A binder for this site must settle on a helical surface of mixed character. Glutamates give it negative charge, while alanine, leucine, methionine and proline offer small greasy patches between them, with a histidine in a nearby loop. Positive side chains can answer the acids, but they cost something if left unpaired. Nonpolar side chains can cover the greasy patches, but only if they fit. The target is a NIPSNAP domain-containing protein from Actinomycetota, and the binder is an antibody Fv.

Target sequence: MGITAVTTWECTPASLPVLVEGSREAAPLHESMGAKNARLLRDSHGSNTVAHYALDFDSHEAYGAFIDAMRAHEWWSQLEAAVAEAHPNVLLKGTTVYYDVLSG

Starting antibody, VH and VL: VH: EVQLQESGPSLVKPSQTLSLTCSVTGDSITNDYWSWIRKFPGNKLEYMGYISISGSTKYHPSLKSRISITRDTSKNQYYLQLNSVTTEDTATYYCASNWKDVWGAGTTVTVSS VL: DIVLTQSPATLSVTPGDSVSLSCRASQSVYGSVHWYQQKSHESPRLLIKYSKTRMSGIPSRFSGSGSGTDFTLSINSVETEDFGMYFCQQSYTSPRTFGGGTKLEIK

A model of the two together, with the target as the first chain:
């Protein structure tokens, strides 16, 4: 059963380039640990301050294994430090995990 | 195109401080993680540490008591200081970008009396 | 520290041969292994990131595979420009560490 995890970010216009570059660099890392189809999405007609980083997984089990592995990764502590230092210019708003009813 | 160039002394006496500069062109130093790596005689590579986008640092535990990595964003440069050097610190020193995957040409430092 | 063991230490080949270079980690690093090439008097050049992702500008004859503890860099039909040192590096946990290298040399 397909899973999509979407992490919502809010940032100032000046901070957007760093969020974009950080996401571009994180994508192959995340994909090396079981995630698929990494993408960073912006509203085409909405707020310029919000971006969504999406990862697909084949199952809840794959997502759980990914989270356990990522929490132990040096990248995770780097991310936590970067978010704390960038506050309030870059905000991690949360992660929502979706059930993909169209994937078999 | 991002380019990195190391500069500093080629000879340092034991017990002194080794100070190196990495000059970065083609990108802002605030947009990446910036590392120091060294290669010993005999082709052994050691990842010495880095300075993050936010300016925080992470060091190899064996060097933690004597290493310092700092930056000057107005000059677009970052620096290595290694205190209390010995002949075991003789190596070629590289600066490198983590996200752009670019290395400097390297600078060879000999520690000798 | 995570130890990366590269084998063989030296690999002597004729141009046109296909080769595989091994990197073994002392514990799982998942996919967080990177491959570098270093020719004489040059700085290291990143070939493969995160086990399998070939960097832009790297010829398709280079490929990477593996996960967990066992990783392989493959070179299909070695060319004369490929001779030099190859290092693996892990970035899963601090301190980041390198393997001891494999020298690829002409037979």
């Amino acid at each position: 059963m397909g899973i999509t995890a979407v992490t919502t970010w809010e940032c100032t216009p000046a901070s957007l380039p760093v969020l974009v570059e950080g996401s571009r660099e994180a994508a192959p890392l995340h994909e090396s640990m079981g995630a698929k189809n990494a993408r960073l999405l912006r509203d085409s007609h909405g707020s310029n301050t919000v971006a969504h980083y999406a990862l697909d997984f084949d199952s809840h089990e794959a997502y759980g294994a990914f989270i356990d592995a990522m929490r132990a990764h040096e990248w995770w502590s780097q991310l936590e430090a970067a978010v704390a230092e960038a506050h309030p210019n870059v905000l991690l708003k949360g992660t929502t995990v979706y059930y993909d009813v169209l994937s078999g | 195109e991002v380019q990195l160039q190391e500069s500093g002394p080629s000879l340092v006496k034991p017990s002194q401080t080794l100070s190196l500069t990495c000059s970065v062109t083609g990108d802002s130093i605030t947009n990446d993680y910036w590392s120091w790596i060294r290669k010993f005689p005999g082709n052994k590579l050691e990842y010495m540490g880095y300075i993050s986008i936010s300016g925080s640092t992470k060091y190899h535990p064996s060097l933690k008591s004597r290493i310092s990595i700092t930056r000057d964003t107005s000059k677009n440069q970052y620096y290595l200081q290694l205190n209390s050097v010995t002949t075991e610190d003789t190596a070629t020193y590289y600066c490198a970008s983590n996200w752009k995957d670019v290395w400097g040409a390297g600078t060879t430092v000999t520690v000798s009396s | 520290d995570i130890v990366l063991t590269q084998s063989p230490a030296t690999l002597s080949v004729t141009p046109g041969d296909s080769v595989s270079l091994s990197c073994r980690a002392s514990q799982s690093v998942y996919g967080s292994v990177h491959w570098y090439q270093q020719k004489s008097h040059e700085s290291p050049r990143l070939l493969i990131k995160y086990s399998k992702t070939r960097m832009s500008g790297i010829p398709s004859r280079f490929s990477g595979s593996g996960s967990g503890t066992d990783f392989t860099l493959s070179i299909n039909s070695v060319e004369t420009e490929d001779f030099g040192m190859y290092f693996c590096q892990q970035s899963y946990t601090s301190p980041r560490t390198f393997g001891g290298g494999t020298k690829l040399e002409i037979k």

Residues are numbered sequentially along each chain. The prefixes H: and L: mark the antibody's heavy and light chains; residues called "target" belong to the NIPSNAP domain. All structures here are models, and whether a mutation helped or hurt binding was likewise computed, never tested by experiment.

In the starting model, the heavy chain reached target Glu74 and Gln78 through H:Tyr50 and lay against target Glu25 with H:Trp99. The light chain covered target Pro28, Leu29 and Ser32 with L:Tyr50, and paired L:Lys49 with target Glu25 and L:Arg96 with target Glu74. Each variant below was built on the best design so far.

## Variant 1: L:Ser32Val

L:Ser32, in CDR-L1, hydrogen-bonded to target His73. The mutation replaced its hydroxyl with a nonpolar branched side chain. Predicted binding was greatly reduced, and the starting design remained the best so far. The model gave no reliable placement for L:Val32, so its new contacts cannot be read. One plausible cost is the lost hydrogen bond, which valine's side chain cannot make.

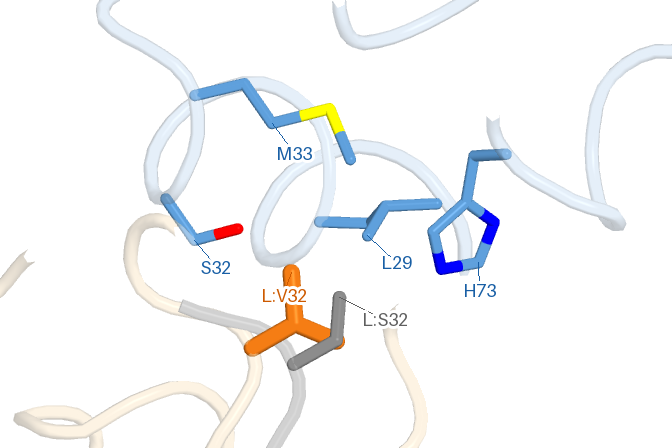
L:Ser32Val, with the old side chain in gray, the new one in orange and target Leu29, Ser32, Met33 and His73 in blue. Throughout, dashed lines are the polar contacts of just the one model drawn; the discussion ignores those that don't recur across predictions.

## Variant 2: L:Gly31Ile

Next door in CDR-L1, L:Gly31 made only marginal contact with target Ser32. Isoleucine put a bulky nonpolar side chain where there had been none. The predicted effect was strongly negative, and the mutation was not kept. Again the new residue could not be placed reliably. Its bulk may not suit this close approach to the target, though the model cannot show that directly.

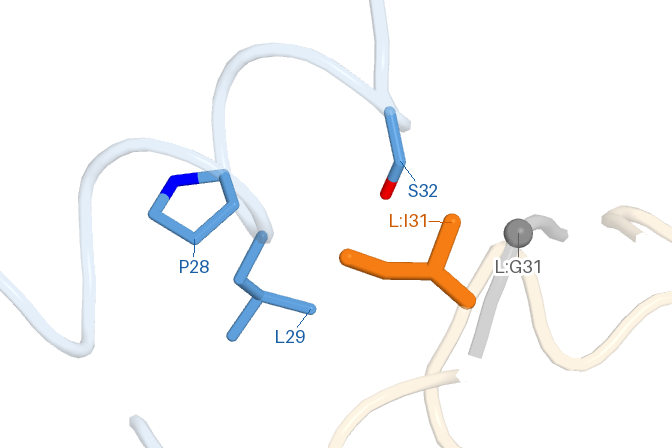
L:Gly31Ile, shown with target Pro28, Leu29 and Ser32.

## Variant 3: L:Thr53Met

L:Thr53, in CDR-L2, only grazed target Pro28. Methionine is longer, more flexible and less polar. This variant outperformed the starting design in silico and became the best design so far, carrying L:Met53 forward. The new side chain rested against target Pro28, and this added nonpolar contact probably explains the gain. It came even though the modelled hydrogen bond between H:Tyr50 and target Glu74 disappeared.

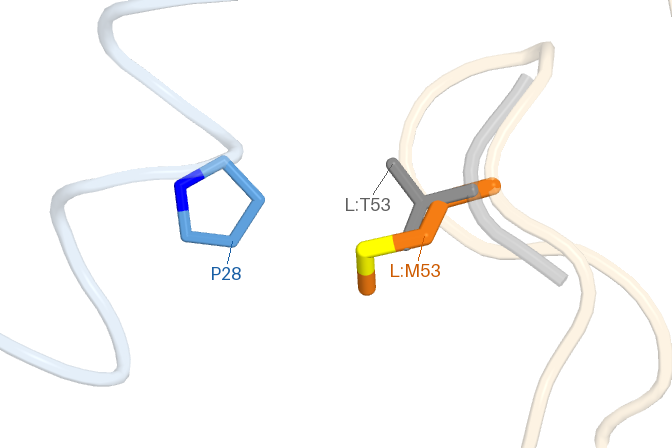
L:Thr53Met, shown with target Pro28.

## Variant 4: L:Ser32Val

The mutation of the first variant was now tried alongside L:Met53. L:Ser32 still hydrogen-bonded to target His73. The modelled interaction again became much weaker, and serine stayed. This time L:Val32 could be placed, against target Leu29, and the backbone of L:Ser91 gained a hydrogen bond to target His73. Against that, the side-chain bond to the histidine was gone, as were heavy-chain contacts with target Glu21, Gln78 and Glu85. One nonpolar contact probably did not repay those losses in this setting.

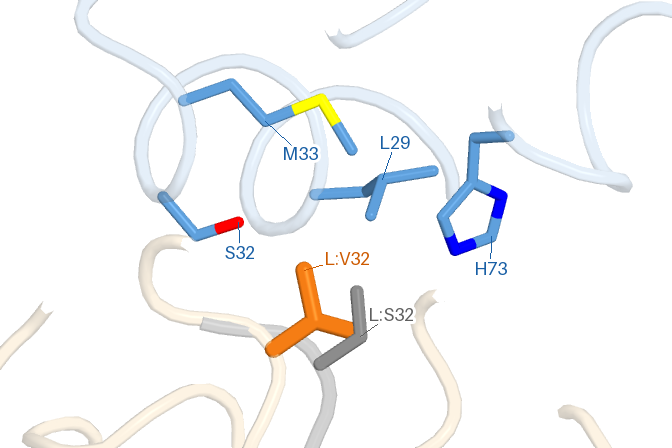
L:Ser32Val in the design carrying L:Met53, shown with target Leu29, Ser32, Met33 and His73.

## Variant 5: L:Ser91Asp

L:Ser91, in CDR-L3, lay at the edge of target His73 and Glu74 without a firm contact. Aspartate brought a negative charge to that spot. Predicted binding fell sharply, and the mutation was dropped. L:Asp91 touched the same two residues just as lightly, and H:Tyr50 even regained its hydrogen bond to target Glu74. The contacts therefore do not account for the drop; repulsion between the new acid and target Glu74 is a reasonable suspect.

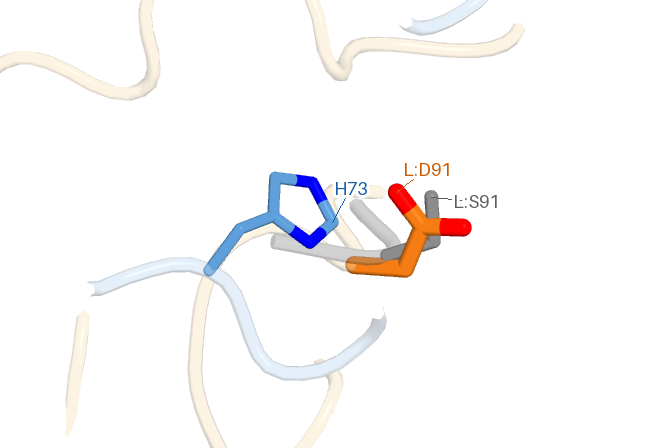
L:Ser91Asp, shown with target His73.

## Variant 6: H:Ile53Lys + L:Ser32Val + L:Tyr92Met

Three mutations came together. H:Ile53, in CDR-H2, made slight contact with target Val18. L:Ser32 held its hydrogen bond to target His73. L:Tyr92, in CDR-L3, lay against target Ala72 and His73, and it hydrogen-bonded to the backbone of target Ala69 and, backbone to backbone, with target Glu74. Predicted binding was improved, and all three mutations joined the best design so far.

The antibody shifted on the target. H:Lys53 formed a salt bridge with target Glu25, L:Val32 met target Leu29, and L:Met92 covered target Met33, Ala69 and His73. H:Tyr50 regained its hydrogen bond to target Glu74. The new charge pairing and nonpolar contact may together have outweighed the lost hydrogen bonds, but the gain cannot be divided among the three. L:Ser32Val had scored poorly alone, so its value seems to depend on its partners.

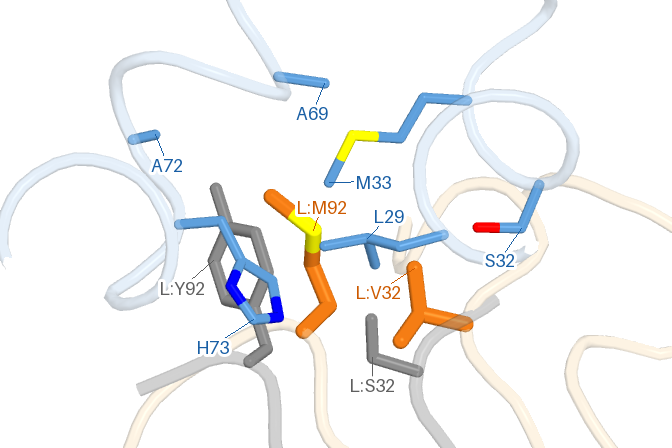
L:Tyr92Met and L:Ser32Val, shown with target Leu29, Ser32, Met33, Ala69, Ala72 and His73.

## Variant 7: H:Trp99His + L:Val32Gln + L:Met53Ile

H:Trp99, in CDR-H3, lay against target Glu25, L:Val32 against target Leu29, and L:Met53 against target Pro28. All three were replaced at once. The variant underperformed the best design so far in silico, so none was retained. H:His99 kept its contact with target Glu25, and L:Gln32 gained hydrogen bonds to target Ser32 and His73. L:Ile53, however, had no steady contact with the target, and the salt bridge between H:Lys58 and target Glu74 was lost. Those losses may have outweighed the new polar contacts, but the three effects cannot be separated.

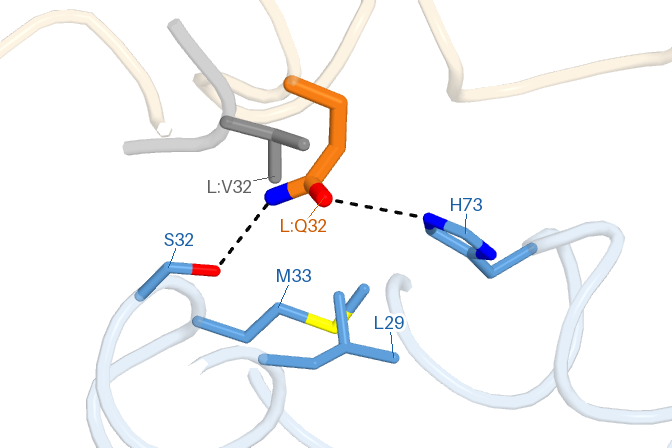
L:Val32Gln, shown with target Leu29, Ser32, Met33 and His73.

## Variant 8: L:Gly31Arg

In the shifted pose, L:Gly31 shared a backbone-to-backbone hydrogen bond with target Ser32. Arginine added a long, positively charged side chain. The predicted effect was negative, and glycine was kept. Yet the backbone bond survived, and the arginine side chain gained a hydrogen bond to the backbone of target Glu31 as well as contact with target Ser32. The listed contacts do not explain the result; holding a long, flexible side chain in place may cost more than it returns.

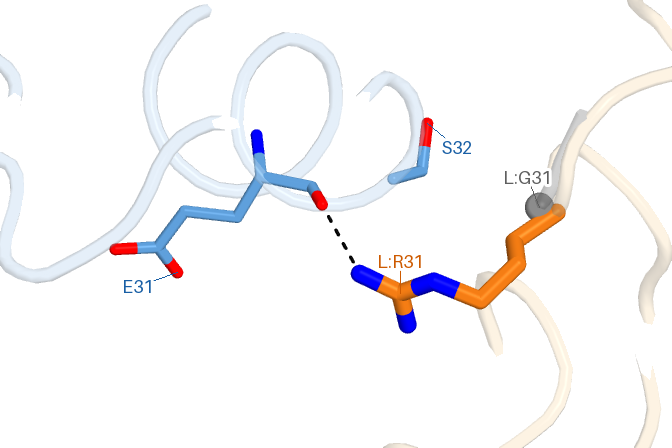
L:Gly31Arg, shown with target Glu31 and Ser32.

## Variant 9: H:Tyr50Asp + L:Tyr50Gln + L:Ser91Asn

H:Tyr50, in CDR-H2, touched and hydrogen-bonded to target Glu74. L:Tyr50, in CDR-L2, covered target Pro28, Leu29 and Ser32. The backbone of L:Ser91 hydrogen-bonded to target His73. With all three replaced, the modelled interaction became far weaker, and the best design so far was unchanged. None of the new residues could be placed reliably. Losing two tyrosines and setting an acid near target Glu74 both look costly, but this variant cannot apportion the blame.

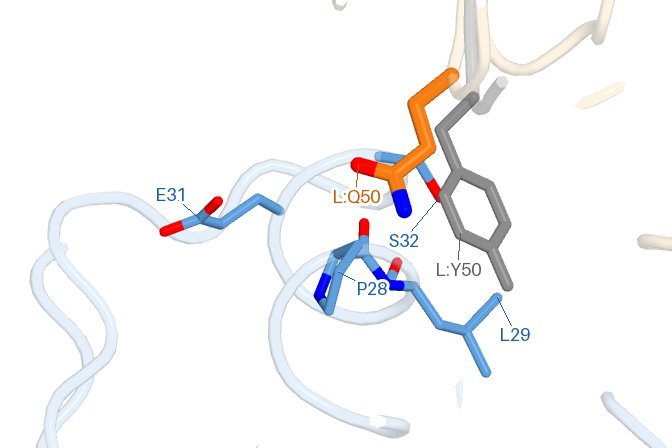
L:Tyr50Gln, with the variant laid onto the earlier design's pose, shown with target Pro28, Leu29, Glu31 and Ser32.

## Variant 10: L:Tyr50Ser

Here L:Tyr50 was changed alone, its broad ring giving way to a small polar side chain over target Pro28, Leu29 and Ser32. Predicted binding was again greatly reduced, and tyrosine stayed. The model offered no dependable position for L:Ser50. Serine is probably too small to cover the surface that tyrosine had covered.

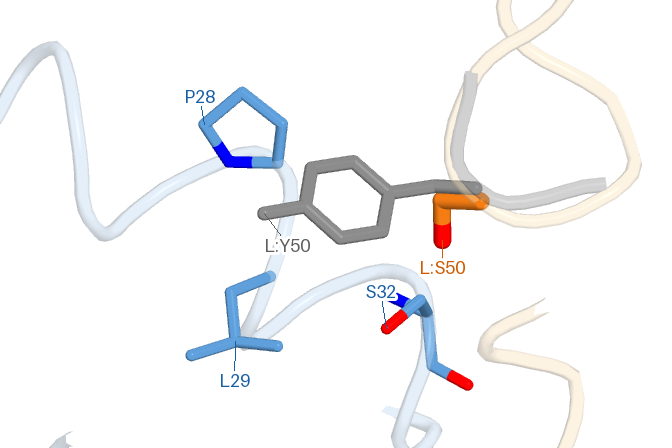
L:Tyr50Ser, with the variant laid onto the earlier design's pose, shown with target Pro28, Leu29 and Ser32.

## Variant 11: H:Trp99Arg

H:Trp99 lay against target Glu25. Arginine exchanged its aromatic surface for a positive charge. Predicted binding was essentially unchanged, so tryptophan was retained. H:Arg99 kept the contact with target Glu25 and formed salt bridges with target Glu21 and Glu25. The gain in charge pairing may roughly have balanced the loss of aromatic surface.

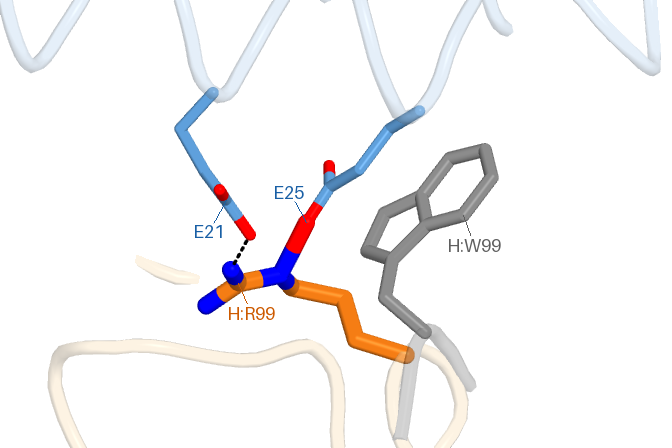
H:Trp99Arg, shown with target Glu21 and Glu25.

## Variant 12: H:Ser52Leu

H:Ser52, in CDR-H2, had no steady contact with the target. Leucine supplied a larger, nonpolar side chain. Predicted binding was improved, and H:Leu52 was carried into the new best design so far. It lay against target Glu74 and Gln78, while the backbones of H:Lys53 and H:Ser54 gained hydrogen bonds to target Gln78. The salt bridge from H:Lys58 to target Glu74 was lost. Filling an unused position with nonpolar surface probably helped, perhaps along with the new backbone bonds.

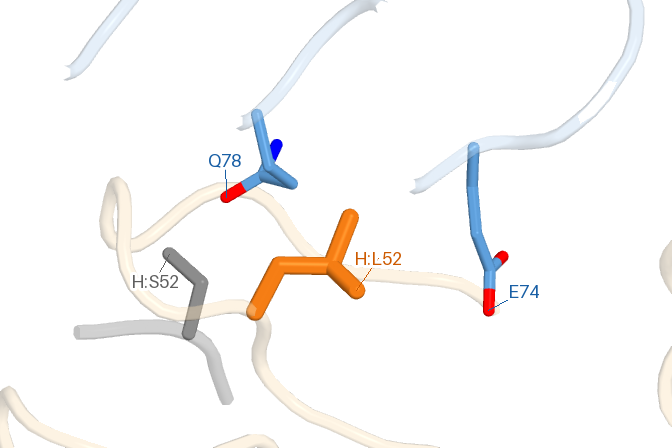
H:Ser52Leu, shown with target Glu74 and Gln78.

## Variant 13: H:Ser54Thr + H:Ser56Asp + L:Arg96Asp

H:Ser54 hydrogen-bonded to target Gln78 through both backbone and side chain. H:Ser56, also in CDR-H2, only brushed that glutamine. L:Arg96, in CDR-L3, formed a salt bridge with target Glu74. Changing all three made predicted binding much worse, and none was kept. H:Thr54 retained only a marginal contact, while neither new aspartate had a steady one. Replacing arginine with an acid removed a charge pair and probably hurt, but the other changes may have contributed.

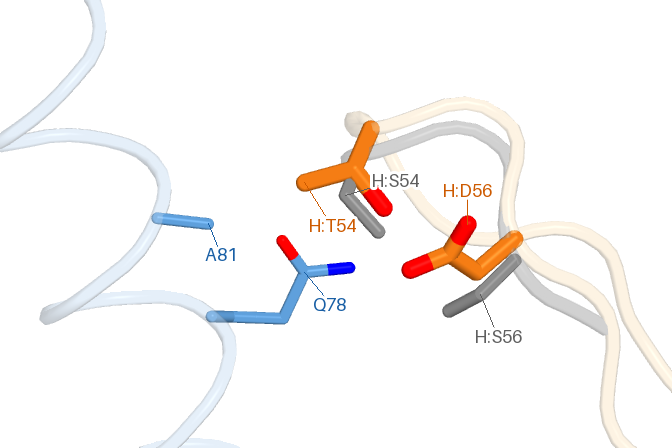
H:Ser54Thr and H:Ser56Asp, shown with target Gln78 and Ala81.

## Variant 14: H:Lys53Tyr

H:Lys53 formed a salt bridge with target Glu25, and its backbone hydrogen-bonded to target Gln78. Tyrosine kept some polarity but gave up the charge. The variant fell far short of the best design so far in silico, and lysine stayed. H:Tyr53 made a hydrogen bond to target Glu25, but the hydrogen bonds from H:Ser54 to target Gln78 vanished. A neutral side chain probably answers the glutamate less well than a positive one.

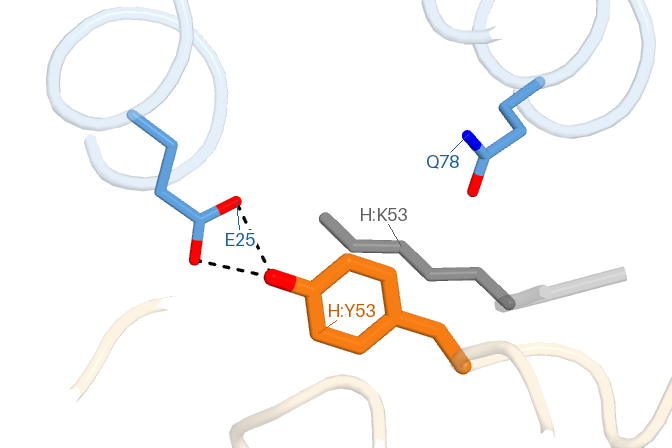
H:Lys53Tyr, shown with target Glu25 and Gln78.

## Variant 15: L:Tyr30Asn

L:Tyr30, in CDR-L1, lay against target Ala69. Asparagine is smaller and more polar. The predicted effect was strongly negative, and the mutation was set aside. The backbone of L:Asn30 gained a hydrogen bond to target Ser32, but the contact with target Ala69 was lost. The loss of aromatic, largely nonpolar surface beside an alanine is the likely reason.

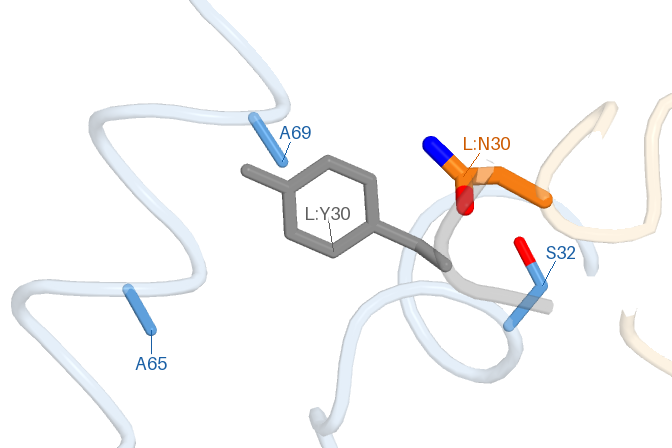
L:Tyr30Asn, shown with target Ser32, Ala65 and Ala69.

## Variant 16: L:Tyr50Leu

L:Tyr50 still covered target Pro28, Leu29 and Ser32. Leucine kept a sizeable nonpolar side chain but lost the ring and hydroxyl. Predicted binding was reduced, though less severely than with serine, and tyrosine remained. L:Leu50 touched the same three target residues, so the contact list does not explain the drop. The aromatic ring may simply offer a broader surface.

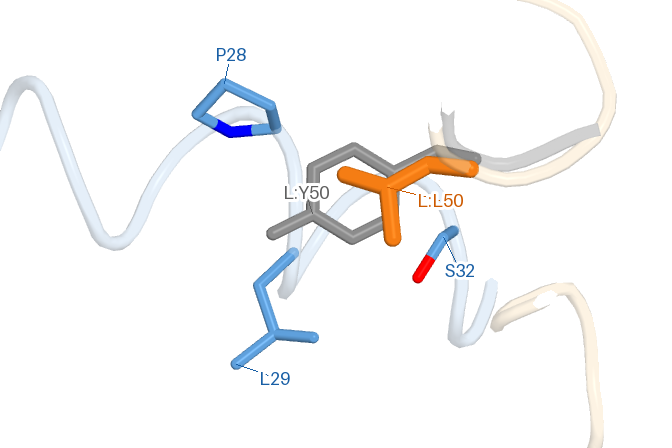
L:Tyr50Leu, shown with target Pro28, Leu29 and Ser32.

## Variant 17: H:Tyr50Glu

H:Tyr50 touched and hydrogen-bonded to target Glu74. Glutamate placed an acid there instead. The modelled interaction became far weaker, and the mutation was not adopted. H:Glu50 sat close to the like-charged target Glu74. H:Lys58 regained its salt bridge with that residue, but the backbone hydrogen bonds of H:Lys53 and H:Ser54 to target Gln78 were lost. Repulsion between the two acids is the likeliest cause.

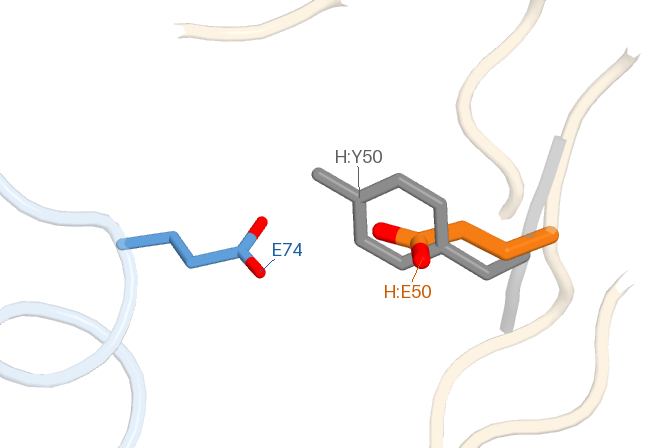
H:Tyr50Glu, shown with target Glu74.

## The overall best design

The best design overall was the one established by H:Ser52Leu. It differs from the starting antibody by H:Ser52Leu, H:Ile53Lys, L:Ser32Val, L:Thr53Met and L:Tyr92Met, and its predicted binding is much improved over the start.

Final antibody, VH and VL: VH: EVQLQESGPSLVKPSQTLSLTCSVTGDSITNDYWSWIRKFPGNKLEYMGYILKSGSTKYHPSLKSRISITRDTSKNQYYLQLNSVTTEDTATYYCASNWKDVWGAGTTVTVSS VL: DIVLTQSPATLSVTPGDSVSLSCRASQSVYGVVHWYQQKSHESPRLLIKYSKMRMSGIPSRFSGSGSGTDFTLSINSVETEDFGMYFCQQSMTSPRTFGGGTKLEIK

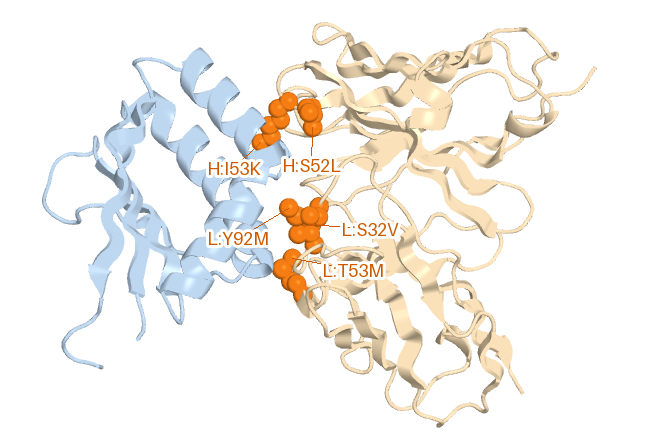
The whole final complex, with the target in pale blue, the binder in pale orange and the side chains that differ from the start as orange spheres.

## What this target wants from a binder

The predictions favor matching charge on the heavy-chain side. At H:53, lysine opposite target Glu25 was preferred to tyrosine. H:50 favors tyrosine beside target Glu74, and glutamate there was strongly disfavored. H:52 favors leucine, which uses a position that serine left idle. H:99 is more tolerant: tryptophan and arginine came out about equal. Keeping serine at H:54 and arginine at L:96 looks prudent, but those positions were changed only together.

On the light-chain side, the predictions favor aromatic and nonpolar surface. L:50 wants tyrosine over target Pro28, Leu29 and Ser32; leucine was a weaker substitute and serine a much poorer one. L:30 also favors tyrosine, near target Ala69, over asparagine. Methionine at L:53 reaches target Pro28. Methionine at L:92 and valine at L:32 belong to a successful combination, but neither has been shown to help alone, and valine by itself was unfavorable in the earlier designs.

What to avoid is mainly added acid near target Glu74, as at H:50 and probably L:91, and added bulk at L:31, where both isoleucine and arginine lost ground to glycine. New contacts alone are a poor guide: several variants gained them and were still predicted to bind less well.